# Reshaping a minibinder against a PilZ domain-containing protein

The starting design was a helical, 93-residue minibinder with no reliably predicted seat on its target, a PilZ domain-containing protein from Chromatiales. All structures and binding changes here were computed, not measured.

Target sequence: MHKRAYDRFSPPSTMEVVDKLSGSTLGVLINISKAGFMMLSEGNCPEAGDIHQVQLIDPDSGEPDVSVGATCLWNDEANARHSYWSGFQIIDISPEDQAKLDNYLQLLERSPQGNL

Starting binder: SERRERLLKLLEIAEKAKNPKEAMKAFMSMLREVGEEVGDLEEVIQDLFFAFLDEDVEEEIEEFAREFGLSDEIKELIRAAFRRALEVLRKNQ

Backbone model:
Amino acid sequence: MHKRAYDRFSPPSTMEVVDKLSGSTLGVLINISKAGFMMLSEGNCPEAGDIHQVQLIDPDSGEPDVSVGATCLWNDEANARHSYWSGFQIIDISPEDQAKLDNYLQLLERSPQGNL
Amino acid sequence: SERRERLLKLLEIAEKAKNPKEAMKAFMSMLREVGEEVGDLEEVIQDLFFAFLDEDVEEEIEEFAREFGLSDEIKELIRAAFRRALEVLRKNQ
């Protein structure tokens, strides 16, 4: 058995990854840790190596609302045609957004389905 | 074998990579090559992606190799690509 430095979690409700520059939704969040996240997108996927300023947000409630700078490290086709998995490393986050992310991760940790 | 030859080519690509995109793509291609016949490769890829972000998950590679019955040779090819990807990532932070 091994130990990760950061636990990863699946959101209990739909979270979107929104490009802050364009305002367009890039995809839906699949899982997240303190170091990064994975996203599912349709039609297009981020190009690996690109840096994005993104907002991680629940579109129904508006919370949490976390802004991060992230770089796409990897993408690949998902199960459905024109669907893509993308993996991002968080490379920039303000202290305010770090606190929001930490609180969100703590809430996910309490859910039986949130810890993968 | 053809698998071994493809993995060696992918490792060469990873070792010559000059940016994270190239290194990560090669590493993930190696994982897909050895895990092609496994039912839930997506979950494995997710596990290894987050382990990669931790930069300290050599044990994850051991468990992967054990679960999929990889020979020591194949395991070490994957480990070499993983170490290269980490090295490139650190240089581009």

Each round made replacements in the current lead, the best binder up to that point.

## Round 1: Ile45 to Lys, Leu89 to Arg

The first round changed isoleucine 45 to lysine in helix 3 and leucine 89 to arginine in helix 5. Neither original residue had contacts that could be trusted. In predicted binding, the pair improved on the start and was kept.

Lys45 lay against the target's Trp74 and formed a salt bridge with its Asp76, while Arg89 only grazed target Leu73 and Gln89. Lysine plausibly suited this patch, offering a hydrocarbon stem to the ring and a positive tip to the acid.

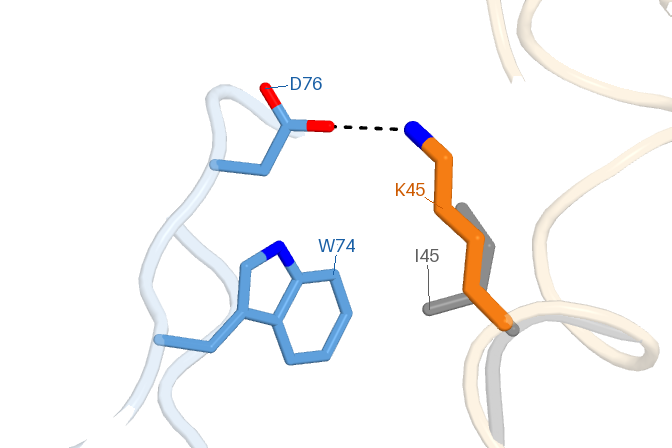
Isoleucine 45 (gray) to lysine (orange), with target Trp74 and Asp76 in blue. Only one of the repeated predictions is pictured each time, with dashes for its possible hydrogen bonds; the text goes by what most predictions agree on, which may be fewer bonds.

## Round 2: Glu42 to Tyr, Ala51 to Trp

Next came glutamate 42 to tyrosine and alanine 51 to tryptophan, both in helix 3. Glu42 had hydrogen-bonded to target Trp85; Ala51 had no regular partner. Predicted binding went down sharply.

The binder could no longer be placed reliably. Either large ring may have crowded the helix's surroundings.

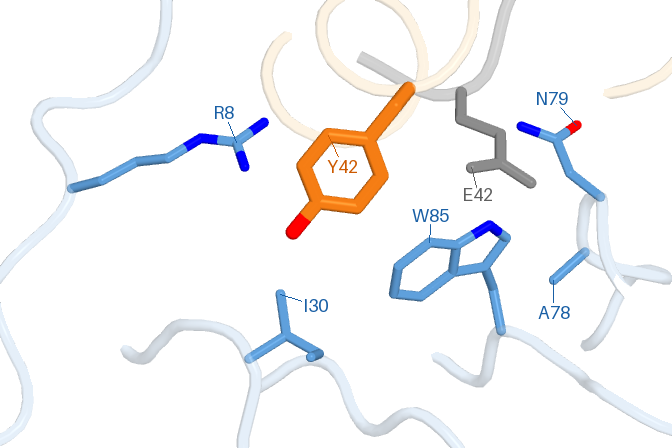
Glutamate 42 to tyrosine, with target residues including Asn79 and Trp85.

## Round 3: Glu42 to Asp, Phe50 to Leu

This round changed glutamate 42 to aspartate, beside target Trp85, and phenylalanine 50 to leucine. From helix 3, Phe50 had covered the target's Arg8, Asn31 to Ser33, and Gly36 to Met38. With these replacements, the binder was expected to bind less avidly.

Asp42 hydrogen-bonded to target Asn79 and Trp85, but Leu50 reached only target Arg8 and Asn31. Leucine probably could not fill the ring's place, though its effect was not isolated.

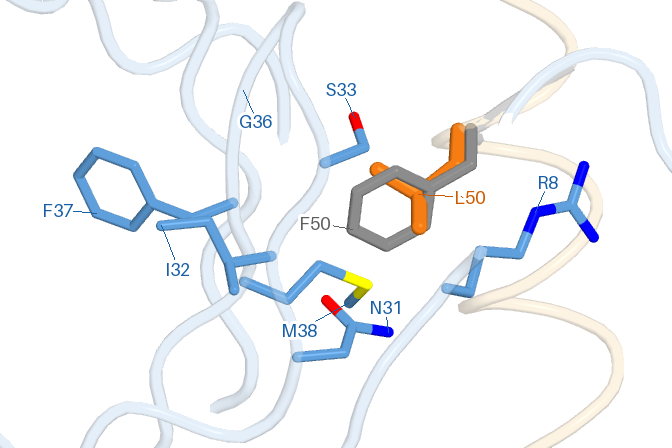
Phenylalanine 50 to leucine, with target residues including Arg8, Asn31 and Phe37.

## Round 4: Glu59 to Gly, Arg89 to His

The replacements were glutamate 59 to glycine, at an unengaged position in helix 4, and arginine 89 to histidine, where the arginine had brushed target Leu73 and Gln89. The predicted direction was upward, and both were carried forward.

His89 settled against target Leu73, Gly59 skimmed target His2, and the binder's Phe49 gained contact with target Trp74. A compact ring may have suited the leucine's surface better than a long, charged chain.

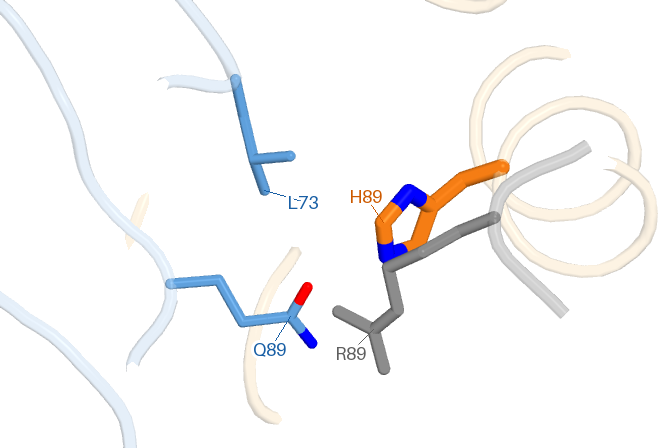
Arginine 89 to histidine, with target Leu73 and Gln89.

## Round 5: Phe49 to His, Ala51 to Gly

Helix 3 received phenylalanine 49 to histidine and alanine 51 to glycine. Phe49 had nestled among target Met38, Leu73, Trp74, Gly87 and Phe88, while Ala51 lacked a lasting contact. As modelled, the target was engaged far worse than by the current lead.

No dependable arrangement emerged. Glycine tends to destabilize helices, which offered one explanation, but this round could not separate the replacements.

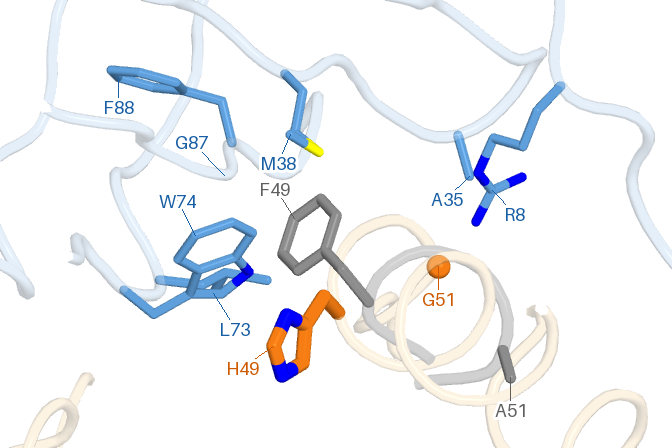
Phenylalanine 49 to histidine and alanine 51 to glycine, with target residues including Met38 and Trp74.

## Round 6: Ala51 to Gly, Lys75 to Glu

Alanine 51 to glycine was then paired with lysine 75 to glutamate in helix 5. Neither old residue consistently touched the target. Introducing them was predicted to lower binding.

The new residues made no lasting contacts either, so any explanation was indirect, perhaps a looser helix 3.

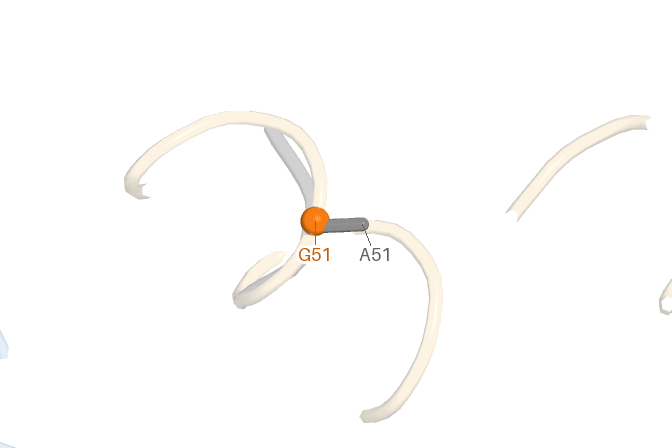
Alanine 51 to glycine, with no target residue near enough to draw.

## Round 7: Gln46 to Glu, Leu53 to Phe

This round changed glutamine 46 to glutamate and leucine 53 to phenylalanine, both in helix 3. Gln46 had rested on target Met38, and Leu53 on target Ala35, Gly36 and Gln89. In predicted binding, this was a large step backward.

The complex lost its defined geometry. An added charge or an oversized ring at the interface could each have been responsible.

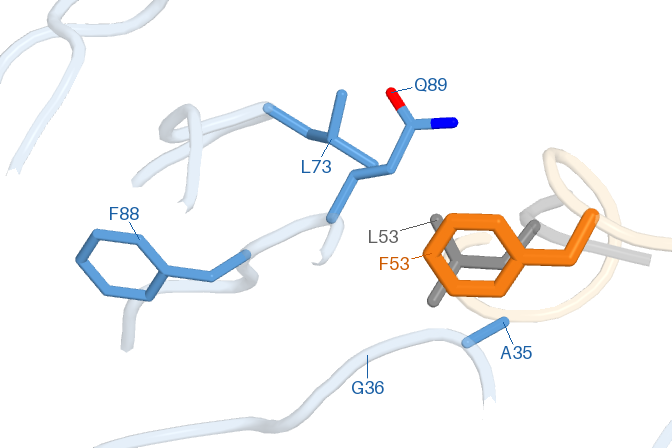
Leucine 53 to phenylalanine, with target residues including Ala35, Gly36 and Gln89.

## Round 8: Ser29 to Lys, Phe49 to His, Lys91 to Ala

Phenylalanine 49 to histidine returned, alongside serine 29 to lysine in helix 2 and lysine 91 to alanine in helix 5. Only Phe49 had steadily engaged the target, around its Met38 and Trp74. Predicted binding went up, and all three were kept.

His49 retained most of the packing and added hydrogen bonds to target Trp74 and the backbone of target Phe37 and Phe88. Histidine seemed to satisfy polar groups that phenylalanine could not, which cast suspicion on the glycine in round 5.

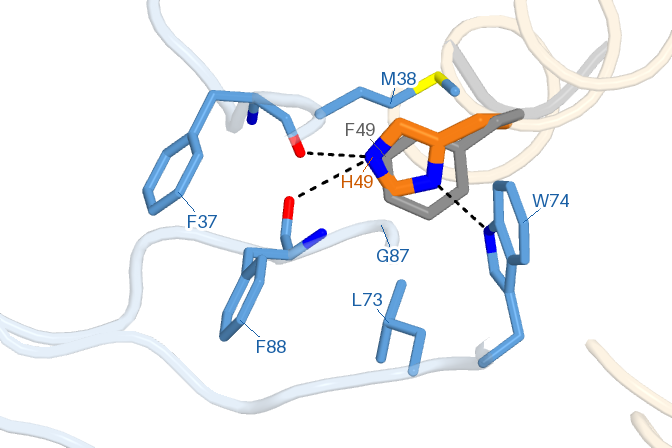
Phenylalanine 49 to histidine, with target residues including Phe37, Trp74 and Phe88.

## Round 9: Gln46 to Glu, Asp47 to Ser, Phe50 to Leu

Helix 3 took glutamine 46 to glutamate, aspartate 47 to serine and phenylalanine 50 to leucine. Gln46 had hydrogen-bonded with target Arg8 and Asn31, Asp47 had paired with target Arg4 and Arg8, and Phe50 had covered its broad patch. The variant was expected to bind far less avidly.

It found no convincing seat, possibly because hydrogen bonding, charge pairing and aromatic packing were disturbed together.

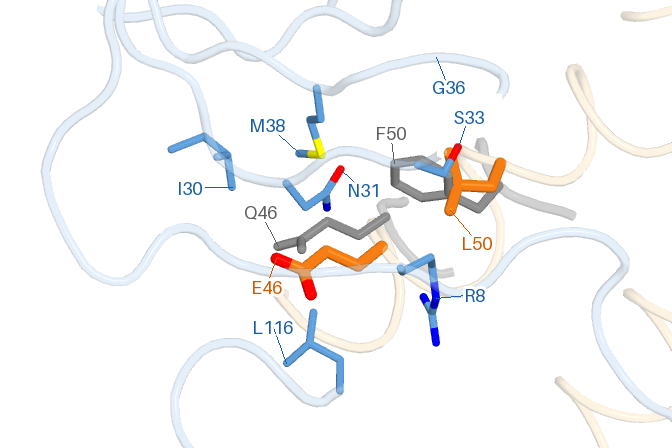
Phenylalanine 50 to leucine and glutamine 46 to glutamate, with target residues including Arg8, Asn31 and Met38.

## Round 10: Asp47 to Tyr, Glu60 to Asn, Gln93 to Ser

The replacements were aspartate 47 to tyrosine, glutamate 60 to asparagine in helix 4, and glutamine 93 to serine at the tail. Asp47 had formed salt bridges with target Arg4 and Arg8, Glu60 had held target His2 and Arg4, and Gln93 had grazed target Gln89. The computed direction was steeply downward.

Tyr47 and Asn60 merely brushed those partners, and Ser93 had none. Removing two acids opposite the target's basic N-terminal stretch was the likely cost.

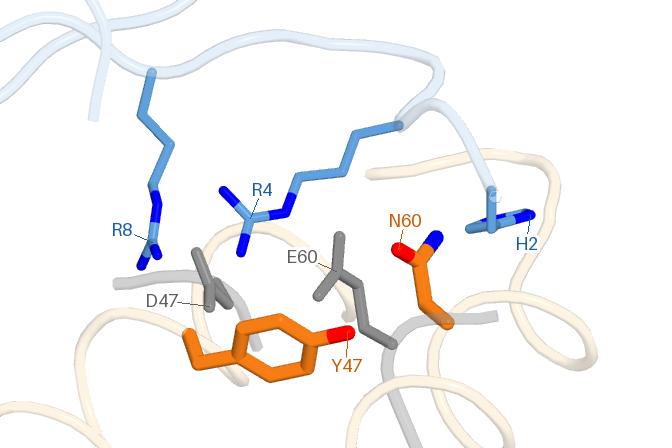
Glutamate 60 to asparagine and aspartate 47 to tyrosine, with target His2, Arg4 and Arg8, the old binder overlaid on the new pose.

## Round 11: Lys21 to Gln, Glu42 to Leu

Next came lysine 21 to glutamine in helix 2 and glutamate 42 to leucine. Lys21 had paired with target Glu47, and Glu42 had hydrogen-bonded to target Asn79 and Trp85. With these replacements in place, modelled engagement was far worse than the current lead's.

Gln21 lay against target Ala48, Gly49 and Leu73, and Leu42 against target Trp85. Packing apparently could not repay the lost salt bridge and hydrogen bonds.

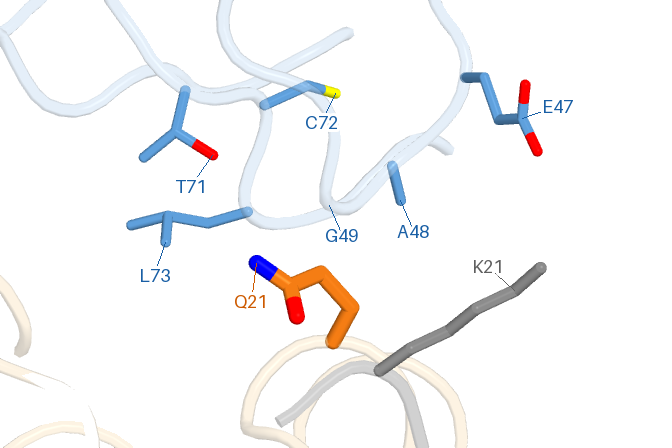
Lysine 21 to glutamine, with target residues including Glu47, Ala48 and Leu73.

## Round 12: Phe27 to Leu, Leu41 to Val, Glu43 to Lys

This round changed phenylalanine 27 to leucine in helix 2, with leucine 41 to valine and glutamate 43 to lysine in helix 3. None had held a steady target contact. In predicted binding, the trio was an improvement and was retained.

Val41 and Lys45 now leaned on target Trp85, and the binder's Arg32 hydrogen-bonded to the backbone of target Glu77. The binder's Glu42, Gln46 and Asp47 lost some polar contacts, suggesting a resettling that no single replacement could be credited with.

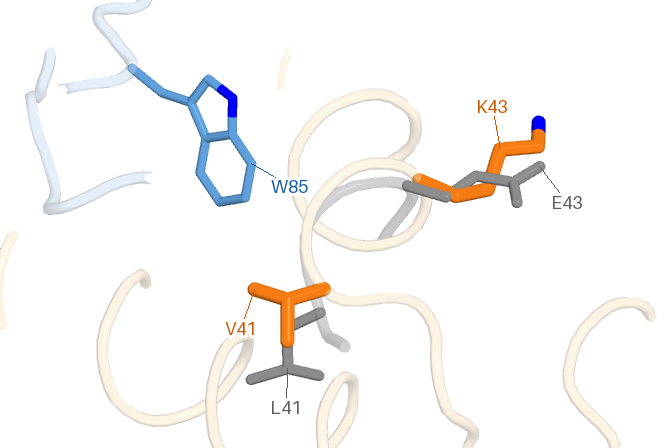
Leucine 41 to valine and glutamate 43 to lysine, with target Trp85.

## Round 13: Ala51 to Gly, Val88 to Ile

Alanine 51 to glycine was combined with valine 88 to isoleucine in helix 5. Ala51 had just reached target Arg8, and Val88 had no regular partner. Predicted binding fell a long way.

The binder's placement became uncertain, again consistent with glycine weakening helix 3.

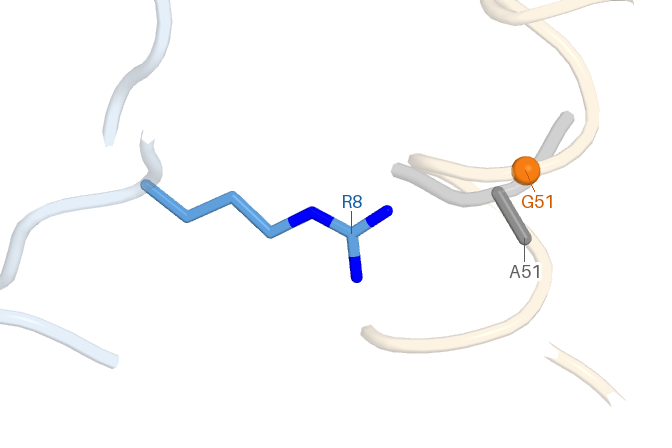
Alanine 51 to glycine, with target Arg8, the variant overlaid on the earlier design's pose.

## Round 14: Arg32 to Ile, Gln46 to Ile, Glu60 to Ala

The replacements were arginine 32 to isoleucine in helix 2, glutamine 46 to isoleucine and glutamate 60 to alanine. Arg32 had made polar contacts with target Asp76 and Glu77, Gln46 with target Asn31, and Glu60 with target His2 and Arg8. This binder was expected to hold the target much less avidly.

Ile46 still packed against target Asn31 and Met38, but Ile32 scarcely reached target Asp76 and Ala60 disengaged. New salt bridges elsewhere seemingly did not compensate for the polar bonds removed.

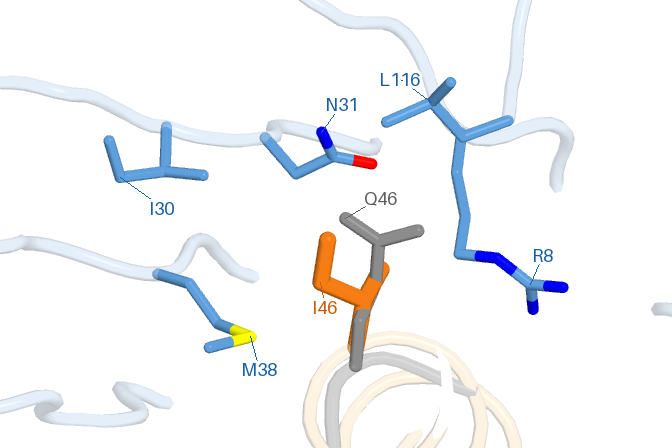
Glutamine 46 to isoleucine, with target residues including Asn31, Met38 and Leu116.

## Round 15: Glu42 to Asp, Asp47 to Asn, Asp54 to Asn

Helix 3 received glutamate 42 to aspartate, aspartate 47 to asparagine and aspartate 54 to asparagine. Glu42 had rested on target Trp85, Asp47 had grazed target Arg8, and Asp54 had formed a salt bridge with that arginine. The predicted direction was strongly downward.

Asp42, Asn47 and Asn54 hydrogen-bonded to the target's Trp85, Arg8 and Tyr6 backbone, respectively, but the salt bridge was gone, and Val41 and Lys45 left target Trp85. Neutral amides were probably poor substitutes for charge here.

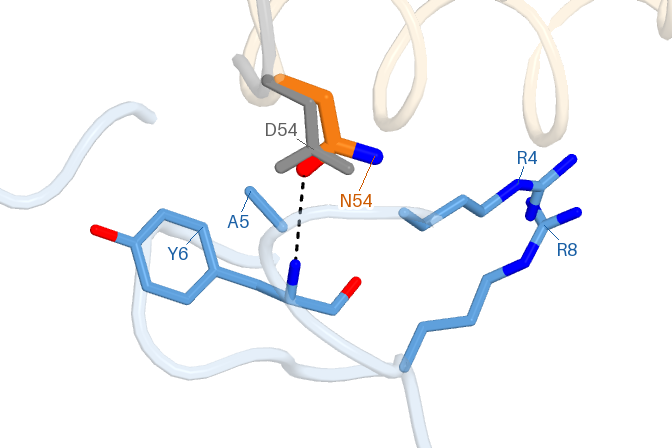
Aspartate 54 to asparagine, with target Arg4, Ala5, Tyr6 and Arg8.

## Round 16: Lys9 to Glu, Phe82 to Met, Val88 to Ile

This round changed lysine 9 to glutamate in helix 1, with phenylalanine 82 to methionine and valine 88 to isoleucine in helix 5. None had persistently touched the target. Introducing them was predicted to raise binding, and they were kept.

The new residues also stayed off the interface, although the binder's Glu60 gained a salt bridge with target Arg4. Their own contacts did not explain the gain, but the tolerance of Ile88 pointed to the glycine as the trouble in round 13.

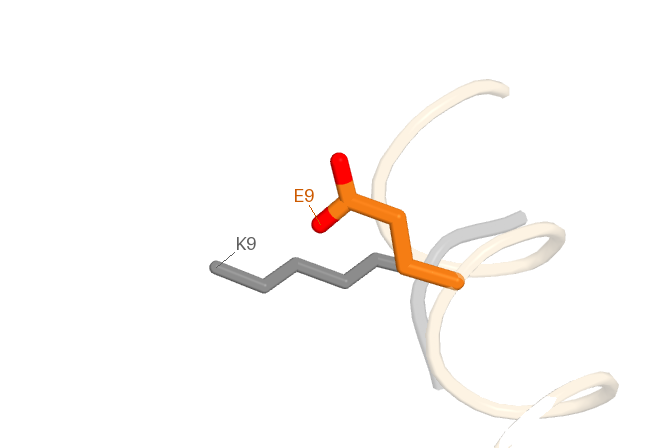
Lysine 9 to glutamate, with no target residue near enough to draw.

## The final design

The round 16 design was the best overall, with a confidently modelled interface and far better predicted binding than the start. It combined the replacements from rounds 1, 4, 8, 12 and 16, with histidine superseding arginine at position 89.

Final binder: SERRERLLELLEIAEKAKNPKEAMKALMKMLREVGEEVGDVEKVKQDLHFAFLDEDVEGEIEEFAREFGLSDEIKELIRAAMRRALEIHRANQ

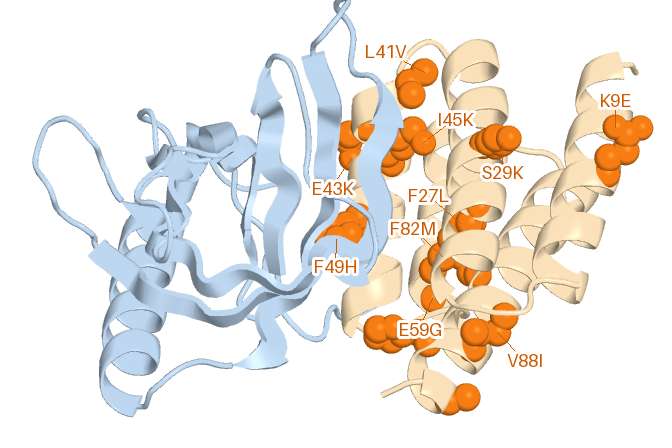
The final complex, with the target pale blue, the binder pale orange and side chains that differ from the start as orange spheres.

## What this target wants from a binder

The predictions favored an interface carried by binder helix 3, although replacements always came in groups, so each preference is an inference. At its center they favored histidine at 49, packing on target Trp74 while bonding to the target's backbone, and phenylalanine at 50, spread over the patch around target Asn31 and Phe37. Flanking these were a neutral amide at 46 for target Asn31, leucine at 53 against target Ala35 and Gly36, and valine at 41 and glutamate at 42 beside target Trp85.

Around that center, the predictions favored matched charges: binder Lys45 and Arg32 facing target Asp76, and binder Asp54 and Glu60 facing the target's N-terminal arginines. They also supported keeping the binder's Lys21 and Asp47. The changes to avoid, since they appeared only in variants predicted to bind worse, were neutralizing those acids or the bases at 21 and 32, replacing Glu42 or Gln46, shrinking Phe50, enlarging Leu53, and trading the helix-friendly Ala51 for glycine or tryptophan.